Reshaping a minibinder against a Xanthomonas transcriptional regulator

The target, a transcriptional regulator of a viral defense system from Xanthomonas: MGTLNLNRALRELAKQGGWAVSEATLRLMLGQTANTFRVQMKRATQAGDVQRLAPGLYQNPFLPPPAWALERLAARLRPDDFFYVSLESALSEYGRISQLPTRLTLVTTGSPYVFETPLGVIEFNRGKRSFAELQPRLTFVPERKIYVASEALALEDLNLAGRNLDLVLPEEED

The starting binder, 69 residues long: MKLNKVKYSDLPPEVKKAFGFDDPDREVLVKLIKDEGKFKAFNIRVPDTNQSLYVFIKSEEEVRKLLRQ

The site includes a target loop from Pro79 to Phe82, a helix bearing Phe131 and Gln135, and a stretch from Phe140 to Tyr147. The binder meets it mainly with its first helix and its second, third and fourth strands. Every structure and outcome here is computed, with nothing measured in a lab. Each variant is made from the reference, meaning the best design so far, and compared with it.

The first variant combines N43K and Y54G. The binder's Asn43 grazes the target's Pro79, while Tyr54, on the fourth strand, hydrogen-bonds to the backbone of Ala75, Arg78 and Pro79 and lies against Phe82 and Phe83. Could these swaps cost the binder some grip? Yes, the predicted grip loosens, and no reliable bound arrangement emerges. Glycine may leave the strand too flexible, but either swap could be responsible.

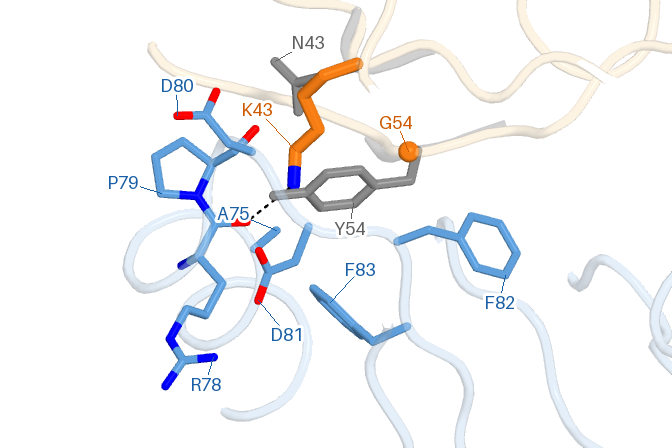
Y54G and N43K near the target's Pro79 to Phe83, with old side chains gray, new ones orange and target residues blue. Each close-up shows one of several predicted models, with close polar atoms joined by dashes; some don't hold up in repeat predictions, and the text doesn't count them.

Does Y54P, which alone removes that same well-connected tyrosine, improve binding? Yes, it is a predicted improvement and becomes the reference. Pro54 touches only the target's Phe83, but the binder's Asn43 now hydrogen-bonds to the backbone of Pro79. A smaller residue may let the strands settle differently against the loop.

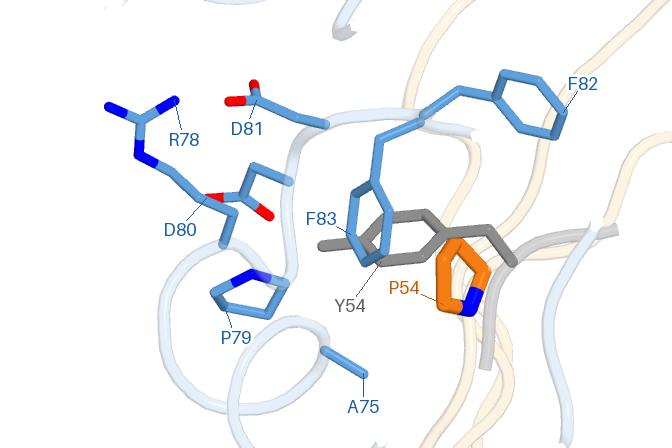
Y54P beside the target's Ala75 and Arg78 to Phe83.

Ala18, in the binder's first helix, rests on the target's Phe140 and Pro142, and its backbone hydrogen-bonds to Lys145. Does A18E leave binding unchanged? No, predicted binding drops sharply, and the binder has no dependable placement. Despite the nearby lysine, a long, charged side chain probably fits poorly against these nonpolar rings.

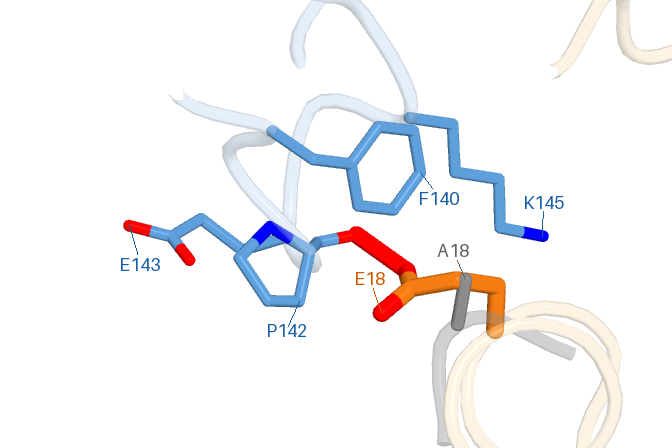
A18E near the target's Phe140, Pro142 and Lys145.

Asp48, in a binder loop, just brushes the target's Gln16. Could D48G weaken the hold? No, the modelled hold stays about as before, and the reference stands. Glycine brushes Gln16 too, suggesting that the aspartate contributes little.

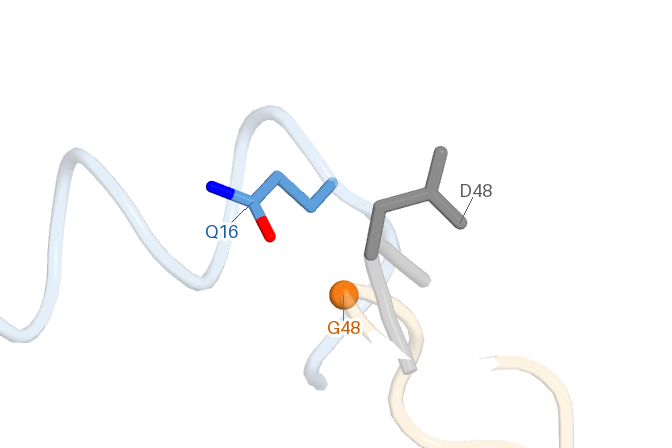
D48G beside the target's Gln16.

The binder's Glu14, in the first helix, leans on the target's Phe140. Is E14V an improvement? No, predicted binding is neither better nor worse, and the swap is not kept. Valine still meets Phe140, so this contact seems not to need a charge.

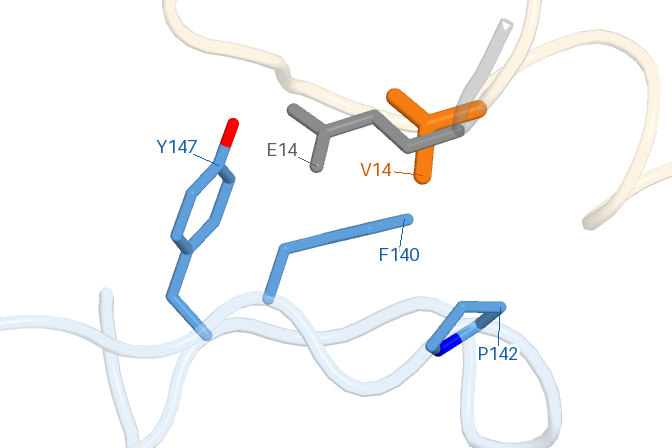
E14V near the target's Phe140, Pro142 and Tyr147.

A41I and T49L come together. Ala41, on the binder's third strand, touches the target's Phe82 and Phe131, while Thr49, in a loop, skims Gln16 to Gly18. Does the pair leave binding unchanged? No, predicted binding goes up, and both swaps enter the reference. Ile41 sits against Phe131, Leu49 against Gln16 and Gly17, and the binder's Arg45 takes over from Lys31 in a salt bridge with the target's Asp80. The larger nonpolar side chains may fill space better, though neither can be credited alone.

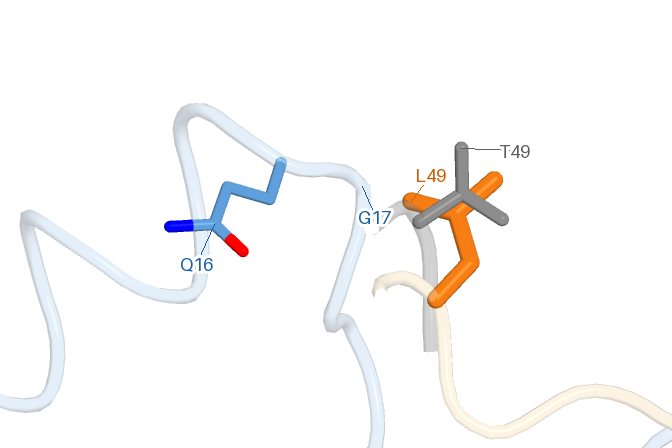
T49L beside the target's Gln16 and Gly17.

The binder's Asn43, on the third strand, hydrogen-bonds to the backbone of the target's Pro79. Could N43H cost some grip? Yes, the computed grip loosens, so asparagine stays. Histidine makes the same bond, so the contacts do not explain the loss, though its ring may be harder to accommodate.

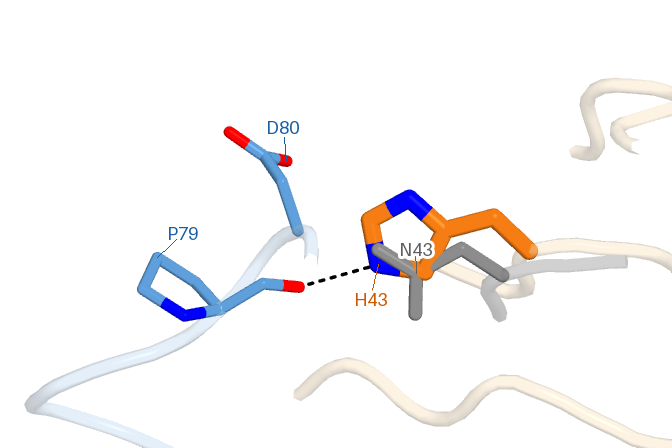
N43H beside the target's Pro79 and Asp80.

E14D shortens the binder side chain resting on the target's Phe140, and K58S replaces a loop lysine that barely reaches Gln135. Do they improve binding together? No, the prediction is a large regression, and both are dropped. Asp14 still touches Phe140, Ser58 has no lasting contact, and the binder's Ser52 loses a hydrogen bond to Pro79. Aspartate is less at home in a helix than glutamate, but the two effects cannot be separated.

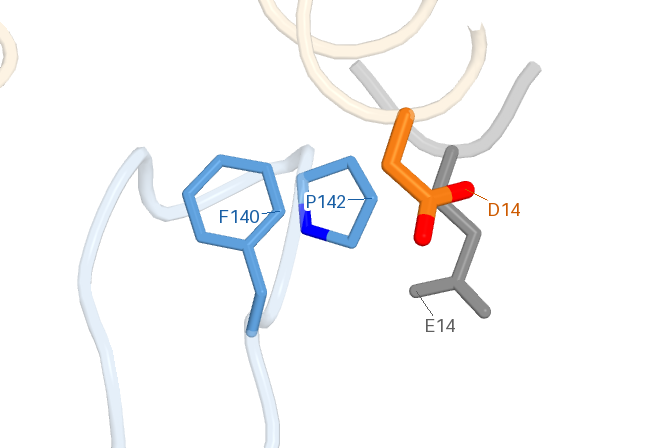
E14D near the target's Phe140 and Pro142.

In the reference, the binder's Pro54 now lies against the target's Phe82. Does P54N leave binding as it is? No, predicted binding rises, making this the new reference. Asn54 hydrogen-bonds to the backbone of the target's Asp81. It probably supplies a donor that proline lacks, without the bulk of tyrosine.

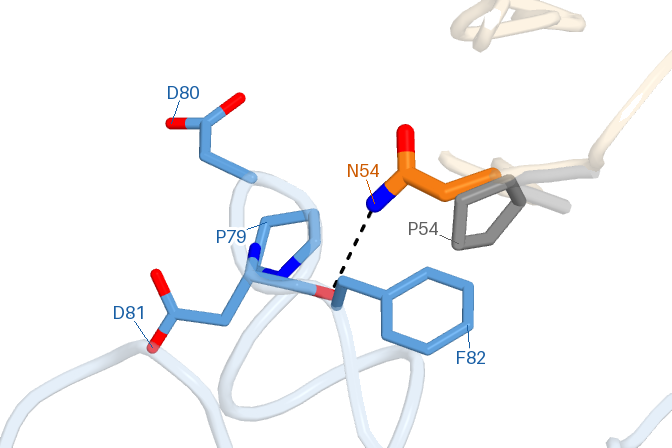
P54N beside the target's Pro79 to Phe82.

Ser52, on the binder's fourth strand, touches the target's Pro79 and hydrogen-bonds to its backbone. Could S52W loosen the grip? Yes, the predicted grip is far weaker, and the swap is discarded. Tryptophan bonds to the backbone of Ala75 and presses on Arg76 and Pro79, while the binder's Gln51 loses its hydrogen bond to Lys145. The large ring may push the strand out of position.

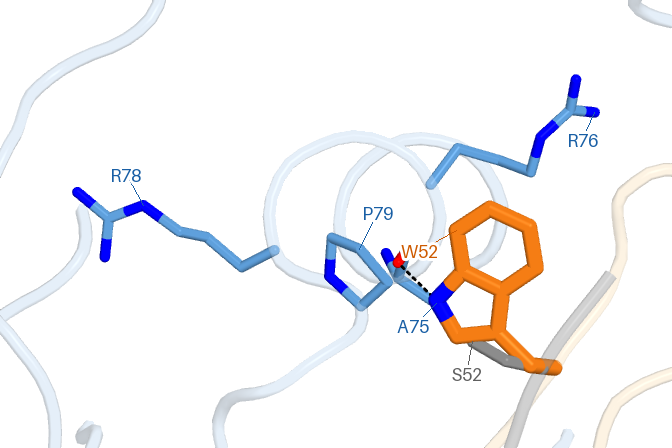
S52W near the target's Ala75, Arg76 and Pro79.

Does S52I, which replaces that same serine with a branched nonpolar residue, improve binding? No, it is a predicted regression, though milder than with tryptophan, and serine remains. Isoleucine contacts the target's Arg76 and Pro79 without a hydrogen bond, and the Gln51 bond again disappears. Both results suggest limited room here.

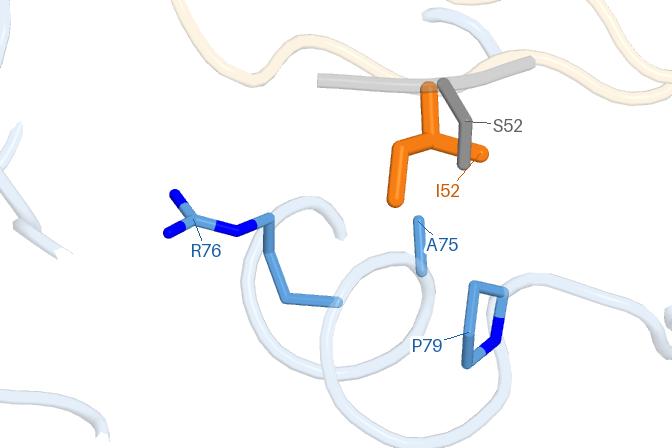
S52I near the target's Ala75, Arg76 and Pro79.

The binder's Asp48 now sits at the fringe of the target's Leu13, Gln16 and Thr25. Does D48M leave binding unchanged? No, computed binding goes up, and methionine joins the reference. Its backbone hydrogen-bonds to Thr25, and it nestles against Thr25 and Met29, although the binder's Gln51 and Ser52 give up hydrogen bonds. Since glycine made no difference earlier, the gain likely comes from added nonpolar contact more than from removing a charge.

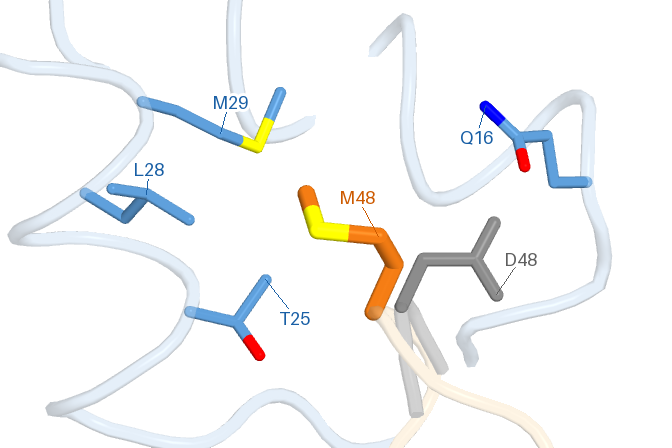
D48M near the target's Gln16, Thr25, Leu28 and Met29.

The binder's Asn54 bonds to the backbone of the target's Asp81 and touches Phe82. Could N54P, a return to proline, cost some grip? Yes, the modelled grip loosens greatly, so asparagine is retained. Proline only skims Asp81 to Phe83 and Tyr147, and Met48 loses its bond to Thr25. This supports the inference that a compact hydrogen-bond donor suits position 54.

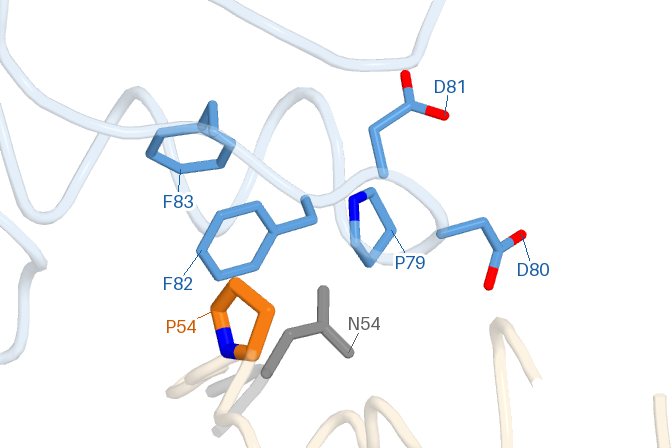
N54P beside the target's Pro79 to Phe83.

Is N43F, replacing the binder asparagine bonded to the target's Pro79 backbone, an improvement? No, a large regression is predicted, and the reference holds. Phenylalanine lies against Pro79 but cannot make that bond. Taken with histidine, this suggests that both small size and polarity matter here.

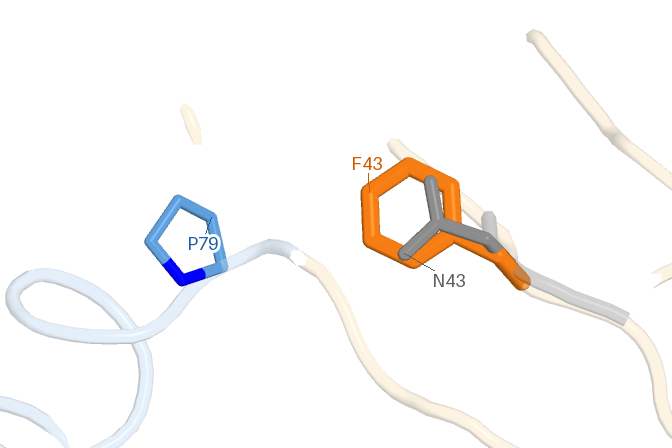
N43F beside the target's Pro79.

Phe56, on the binder's fourth strand, sits among the target's Phe82, Phe131, Gln135, Leu138 and Tyr147, with a backbone hydrogen bond to Tyr147. Does F56L leave binding unchanged? No, predicted binding falls steeply, and phenylalanine stays. Leucine keeps the backbone bond but no longer packs against Leu138 or Tyr147, so it probably underfills this largely aromatic pocket.

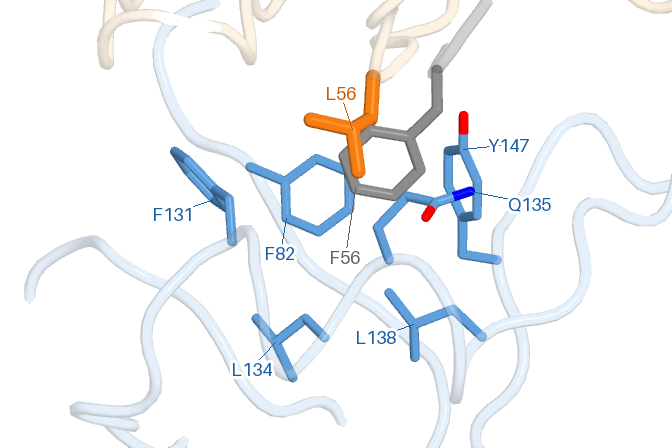
F56L among the target's Phe82, Phe131, Leu138 and Tyr147.

Arg26, in a binder loop, hardly reaches the target's Gln16. Could R26Y cost the binder any grip? Yes, the predicted grip weakens greatly, and the swap is set aside. Tyrosine finds no stable contact, while the binder's Ala18 and Phe19 lose touch with Lys145 and Met48 loses its bond to Thr25. The slight original contact does not explain this, and the effect may be indirect.

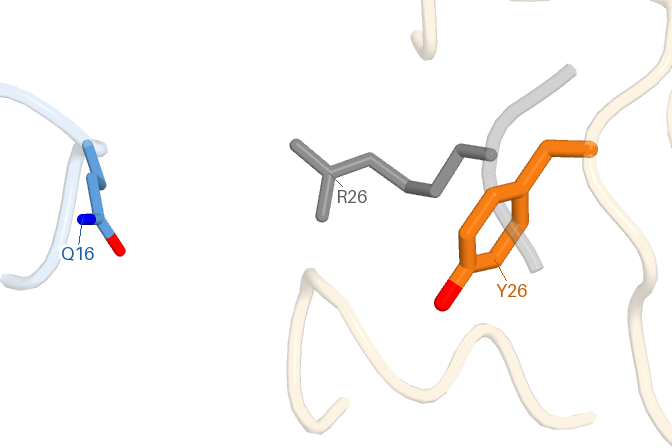
R26Y near the target's Gln16.

The best design is the D48M variant, which carries A41I, D48M, T49L and Y54N relative to the start. It is predicted to bind far better than the starting binder, with a confidently modelled interface.

Its sequence: MKLNKVKYSDLPPEVKKAFGFDDPDREVLVKLIKDEGKFKIFNIRVPMLNQSLNVFIKSEEEVRKLLRQ

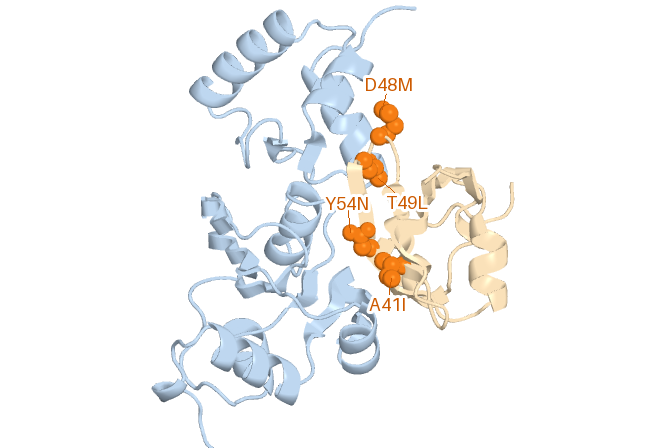
The final complex, with the target pale blue, the binder pale orange and side chains that differ from the start as orange spheres.

For this target, the predictions favor nonpolar packing on either side of a polar attachment to the Pro79 loop. On one side, the binder's Phe56 fills the pocket between the target's Phe82, Phe131, Leu138 and Tyr147, with Phe39 and Ile41 also covering Phe131. On the other, a long nonpolar side chain at binder position 48 reaches the target's Thr25 and Met29, while Leu49 meets Gln16. Ile41 and Leu49 are supported only as a pair.

At the loop, the predictions favor compact hydrogen-bond donors: asparagines at binder positions 43 and 54 engage the backbone of the target's Pro79 and Asp81, and Arg45 pairs with Asp80. They also favor a small residue at binder position 52 and alanine at 18, against the target's Phe140 and Pro142, while position 14 tolerates glutamate or valine.

The changes to avoid, by these predictions, are rings at binder position 43, bulk at 52, tyrosine or proline in place of Asn54, glutamate at 18, leucine at 56, tyrosine at 26, and E14D combined with K58S.